# Editing an antibody Fv against an archaeal DUF2190 protein

The target is a DUF2190 family protein from a Candidatus Woesearchaeota archaeon, possibly a single domain of it: MAIITSYPVVQPEKGDYLIGSKIDNTGGQVNPTKNFTVESVVNVVFSGLPKYQDNAAALAGGLAVGQQYQTNGLGAAPLNVAGIVMIVQ

The starting binder is an antibody Fv: VH: QVQLKQSDAELVKPGASVKISCKASGYTSTYAVDHWVKQKPEQGLDWIGYILLEDGITKYNEKFKDKVTLTADKSSSTASMHLNSLTSEDSAVYFCKRNVQGLQYWGQGTTLTVSS VL: DILMTQSHKFMSTSVGDRVSITCKASQDVQYMVAWYQQKPGRSPKVLIYSASNRYTGVPDRFTGSGSGTDFTLTISNVQSEDLTDYFCQQTQDSPQTFGVGTKLELK

HC and LC denote the binder's heavy and light chains, numbered sequentially along each; residues without either label belong to the target. All structures and binding changes here are computed, not measured.

The site runs from Gly48 to Val65, with a short helix between two loops. HC Val33, His35, Tyr50 and Leu52 gather around the helix at Ala56, Leu59 and Ala60, whose backbone hydrogen-bonds to HC His35 and LC Gln96. HC Tyr31 and Gln101 meet Val65, while LC Gln30, Met32 and Thr91 line the loop from Leu49 to Tyr52.

## HC Y50L and HC G102S

With HC Y50L and HC G102S, predicted affinity falls sharply. In the starting design, HC Tyr50 of CDR-H2 rests against Ala60, and HC Gly102 of CDR-H3 grazes Gly62 and Ala64. The mutant cannot be placed reliably on the target. Losing the ring or crowding the glycine's space could each be responsible.

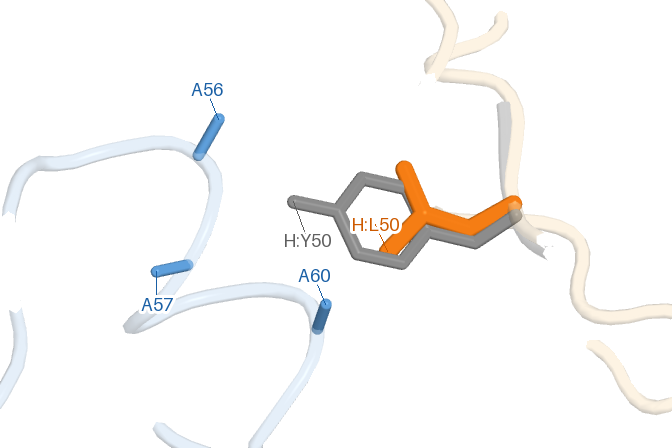
HC Y50L near Ala56, Ala57 and Ala60, overlaid on the earlier pose, with the old side chain gray, the new one orange and target residues blue. Throughout, dashed lines are the polar contacts of just the one model drawn; only those that persist from model to model count as bonds in the text.

## HC H35S

HC H35S gives a poorer predicted binder. The CDR-H1 histidine both touches Ala60 and hydrogen-bonds to its backbone. Serine is also polar but probably too short to do either job, although the mutant's position is too uncertain to tell.

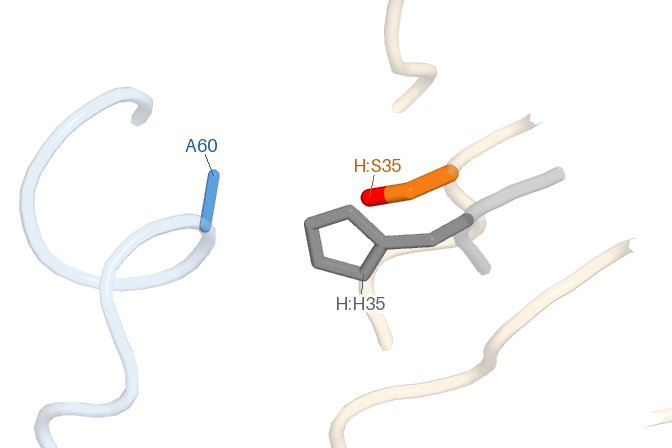
HC H35S beside Ala60.

## HC Y50N and HC G102E

Together, HC Y50N and HC G102E are predicted to be very harmful, and no dependable complex emerges. Asparagine offers Ala60 little nonpolar surface, while glutamate brings bulk and charge near Gly62 and Ala64. The two effects cannot be separated here.

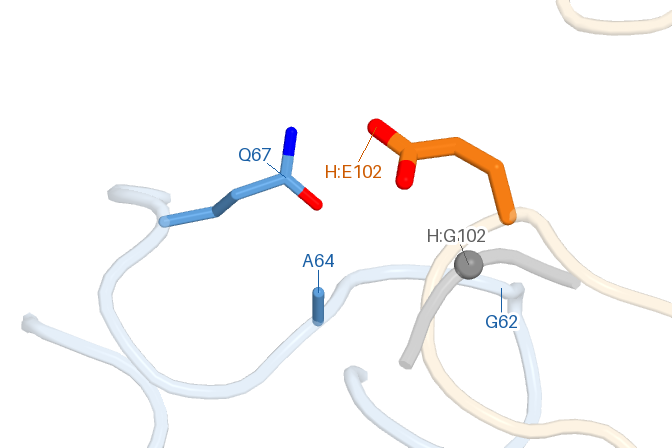
HC G102E near Gly62, Ala64 and Gln67, overlaid on the earlier pose.

## LC T91I

Predicted affinity drops steeply with LC T91I. This CDR-L3 threonine hydrogen-bonds to Tyr52 through its own backbone, which isoleucine shares, so that contact does not explain the result. The mutant has no trustworthy pose; extra bulk or the missing hydroxyl may be the cause.

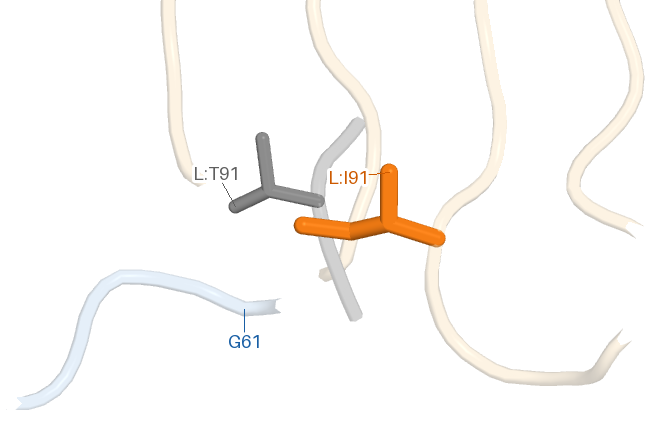
LC T91I beside Gly61.

## HC N99Y

HC N99Y makes a better predicted binder and becomes the running best. The CDR-H3 asparagine only brushes Leu59, Ala60 and Gly62, whereas tyrosine lies against Ala60 and Gly62. Such small residues leave the backbone exposed, plausibly offering a good surface for a flat ring.

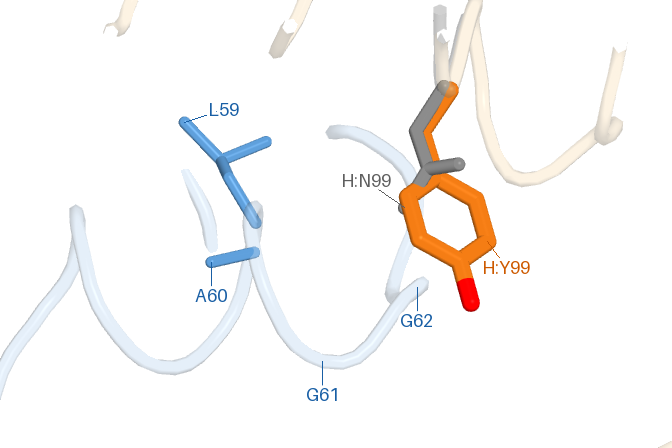
HC N99Y with Leu59, Ala60, Gly61 and Gly62.

## LC Q92F

The LC Q92F mutant is a much poorer predicted binder than the running best. The CDR-L3 glutamine makes only glancing contact with Lys51 and Tyr52, and with phenylalanine the binding arrangement becomes uncertain. A rigid, nonpolar ring may fit badly where a flexible amide sits comfortably.

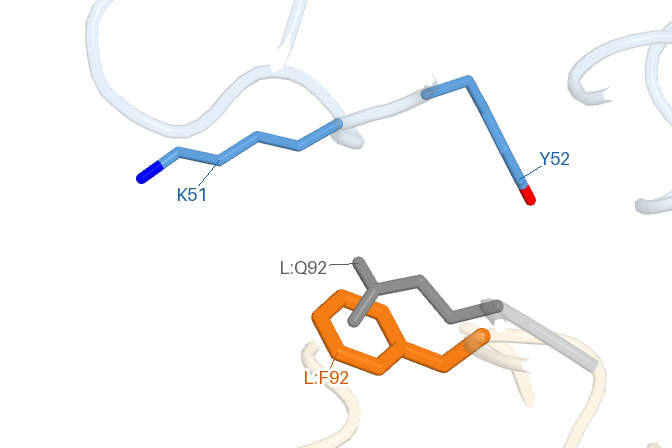
LC Q92F next to Lys51 and Tyr52.

## HC Y31T and HC Q101N

Predicted affinity rises with HC Y31T and HC Q101N, and both are carried forward. In CDR-H1, threonine keeps the tyrosine's contact with Val65 but gives up Gln89. In CDR-H3, the glutamine by now only leans on Val65, whereas the shorter asparagine hydrogen-bonds to its backbone. LC Tyr31 also gains contact with Pro50. The hydrogen bond is an appealing explanation, but neither edit is tested alone.

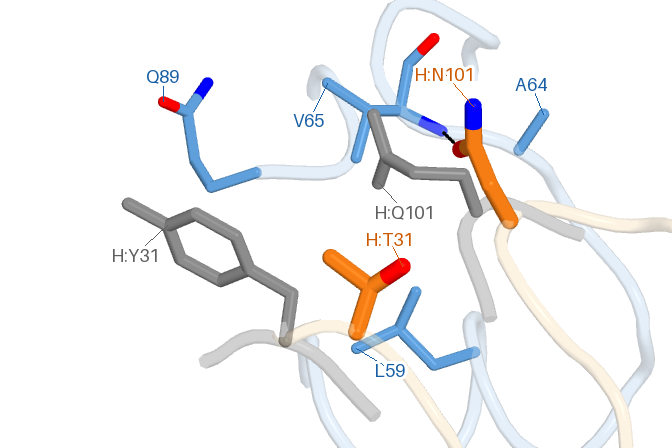
HC Y31T and HC Q101N with Leu59, Ala64, Val65 and Gln89.

## LC Y31T

LC Y31T is predicted to be harmless but no help, so the running best keeps its tyrosine. That CDR-L1 ring touches Pro50, while threonine makes no lasting contact with the target. Evidently a visible contact can contribute little.

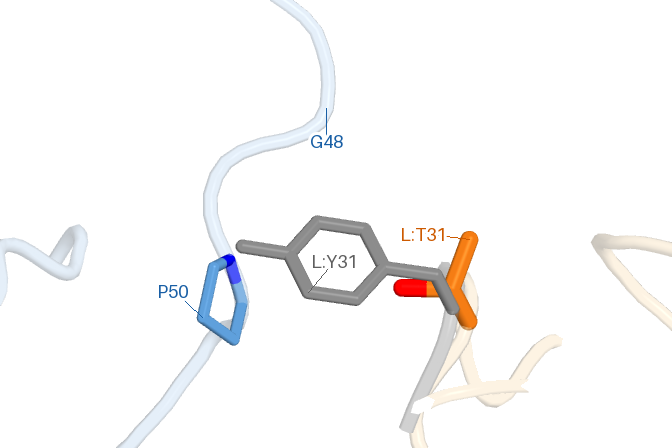
LC Y31T near Gly48 and Pro50.

## HC Y99G

HC Y99G lowers predicted affinity greatly, leaving no convincing pose. Glycine removes the ring that covers Ala60 and Gly62. Since the original asparagine supports a complex with little contact, glycine may also make CDR-H3 too flexible.

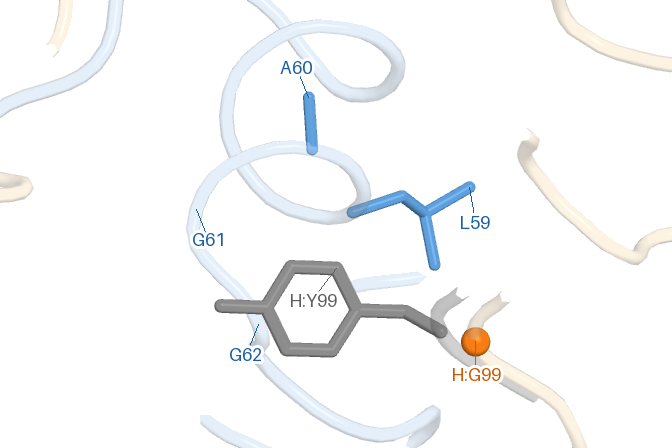
HC Y99G with Leu59, Ala60, Gly61 and Gly62, overlaid on the earlier pose.

## HC Y50N

On its own, HC Y50N yields a far poorer predicted binder, with no settled placement. The loss of the ring against Ala60 is the likely reason. This edit could thus account for the earlier result with HC G102E, leaving the glutamate's effect unknown.

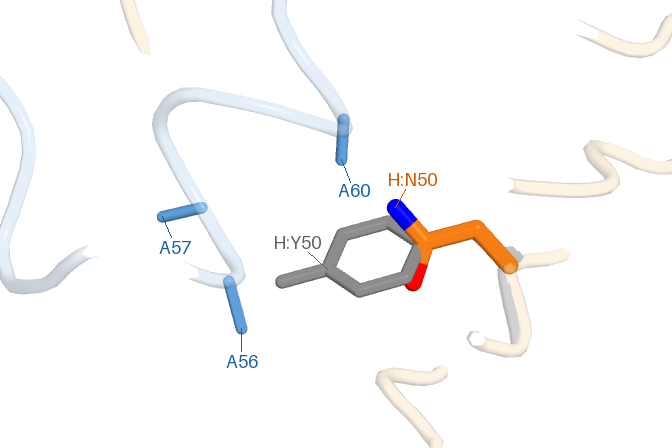
HC Y50N near Ala56, Ala57 and Ala60, overlaid on the earlier pose.

## HC Y99D and LC Q30E

Combining HC Y99D with LC Q30E is predicted to do great harm, and the complex is poorly defined. Aspartate replaces the ring on Ala60 and Gly62. Glutamate replaces a CDR-L1 glutamine that now merely skims Ser47 through Lys51. Backbone carbonyls make poor partners for carboxylates, which could count against either edit.

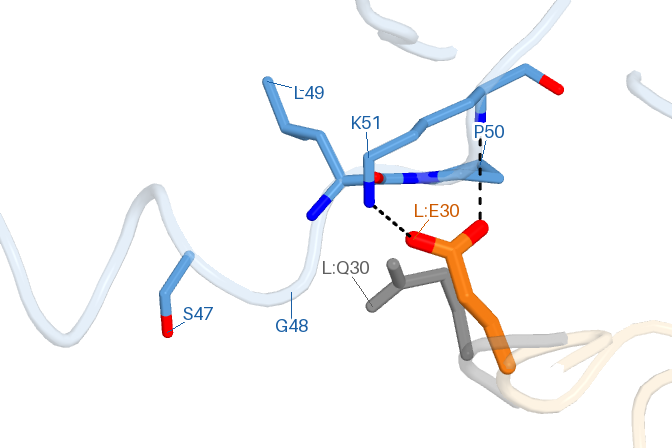
LC Q30E alongside Ser47, Gly48, Leu49, Pro50 and Lys51.

## HC V33M and HC N101Y

Predicted affinity falls a long way with HC V33M and HC N101Y. Beforehand, the CDR-H1 valine nestles against Leu59 and Ala60, and the asparagine bonds to the Val65 backbone. Afterwards, no clear pose is found. Both replacements are larger, so either may crowd the interface.

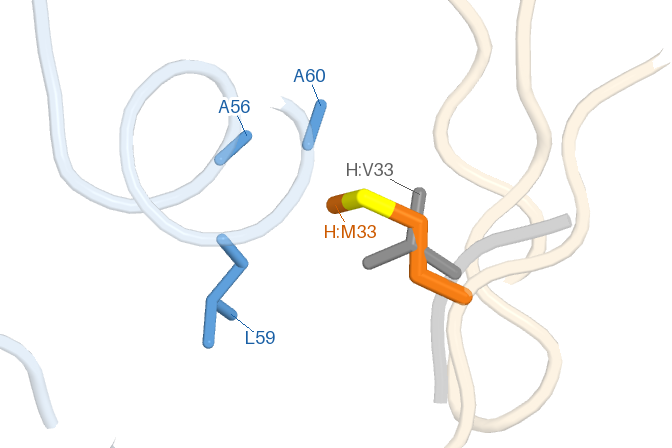
HC V33M with Ala56, Leu59 and Ala60, overlaid on the earlier pose.

## HC H35M and LC Y31H

The mutant carrying HC H35M and LC Y31H is a poorer predicted binder. Methionine still touches Ala60 but loses the backbone hydrogen bond. LC His31 does not hold onto Pro50, and HC Ile57 loses contact with Ala56. Because LC Y31T gives up Pro50 harmlessly and HC H35S hurts alone, the missing hydrogen bond is the likelier cause.

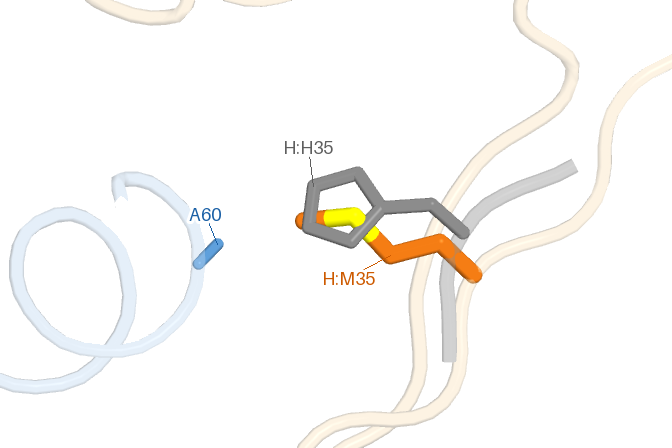
HC H35M beside Ala60.

## HC L52H

HC L52H is predicted to be severely harmful. The CDR-H2 leucine makes a hydrophobic contact with Ala56, and the mutant cannot be positioned with confidence. A polar imidazole probably matches the alanine's methyl group poorly.

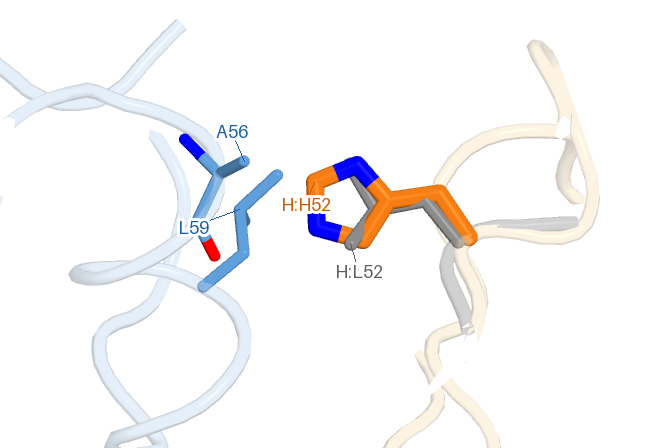
HC L52H near Ala56 and Leu59, overlaid on the earlier pose.

## HC T31V and HC L52E

HC T31V with HC L52E produces a much poorer predicted binder, whose pose is unresolved. Valine resembles the threonine that touches Val65, whereas glutamate puts a charge where leucine meets Ala56. The histidine result casts suspicion on HC L52E, without clearing HC T31V.

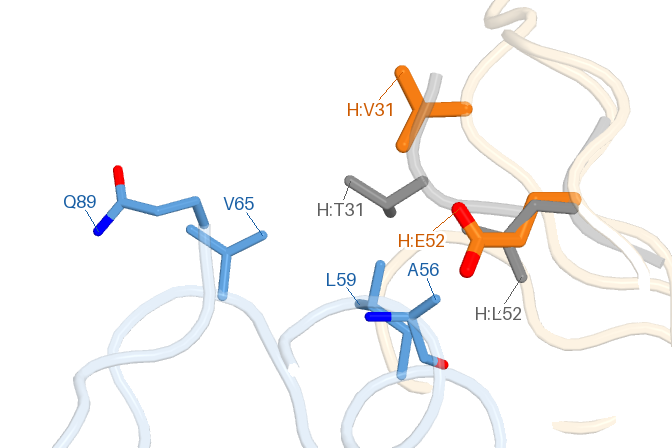
HC T31V and HC L52E with Ala56, Leu59, Val65 and Gln89, overlaid on the earlier pose.

## LC Q30S

With LC Q30S, predicted affinity rises substantially, giving a new running best. Where glutamine skims the loop, serine hydrogen-bonds to the Gly48 backbone and sits against Pro50. Elsewhere, HC Asn101 gains packing with Ala64 and Val65, while HC Thr31 leaves Val65. The shorter side chain may let the whole Fv settle more snugly.

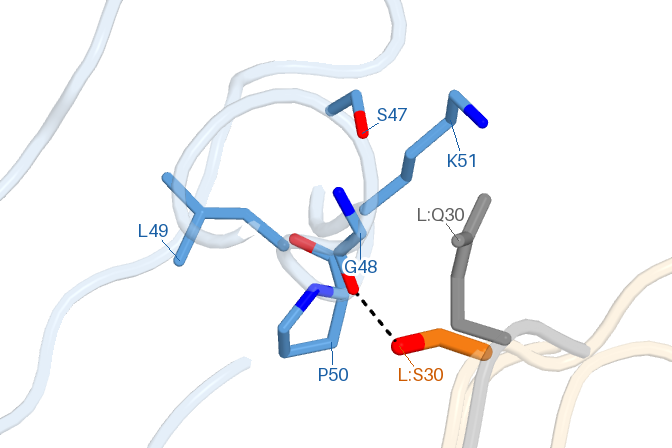
LC Q30S alongside Ser47, Gly48, Leu49, Pro50 and Lys51.

## The resulting design

The best design overall carries HC Y31T, HC N99Y, HC Q101N and LC Q30S: VH: QVQLKQSDAELVKPGASVKISCKASGYTSTTAVDHWVKQKPEQGLDWIGYILLEDGITKYNEKFKDKVTLTADKSSSTASMHLNSLTSEDSAVYFCKRYVNGLQYWGQGTTLTVSS VL: DILMTQSHKFMSTSVGDRVSITCKASQDVSYMVAWYQQKPGRSPKVLIYSASNRYTGVPDRFTGSGSGTDFTLTISNVQSEDLTDYFCQQTQDSPQTFGVGTKLELK

It is a far better predicted binder than the start, though its modelled interface is only moderately certain. In that model, LC Asp28 forms a salt bridge with Lys51, LC Gln92 hydrogen-bonds to the Lys51 backbone, and LC Thr91 to that of Gly61.

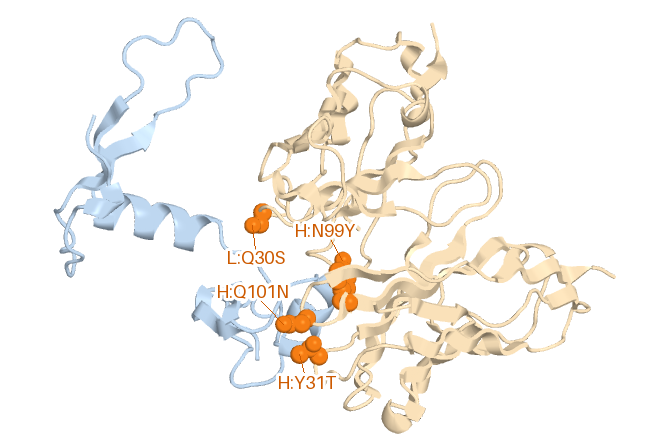
The final complex, with the target pale blue, the binder pale orange and side chains that differ from the start as orange spheres.

## What this target wants

The predictions favor close packing around the small residues of the helix: tyrosines at HC 50 and HC 99 against Ala60, and leucine at HC 52 against Ala56. They also favor polar side chains that reach the target's backbone, with histidine at HC 35 for Ala60 and serine at LC 30 for Gly48. Asparagine at HC 101 does the same for Val65, though its benefit is seen only alongside HC Y31T. LC 31 tolerates threonine in place of its ring.

The predictions disfavor removing either HC ring, shortening HC His35, replacing HC Leu52 with a polar residue, and putting bulky hydrophobic groups at LC 91 or LC 92. Every mutant with a new acidic residue is a poorer predicted binder, as are those that enlarge HC Val33 or HC Gly102, but these edits always come with another, so those warnings remain tentative.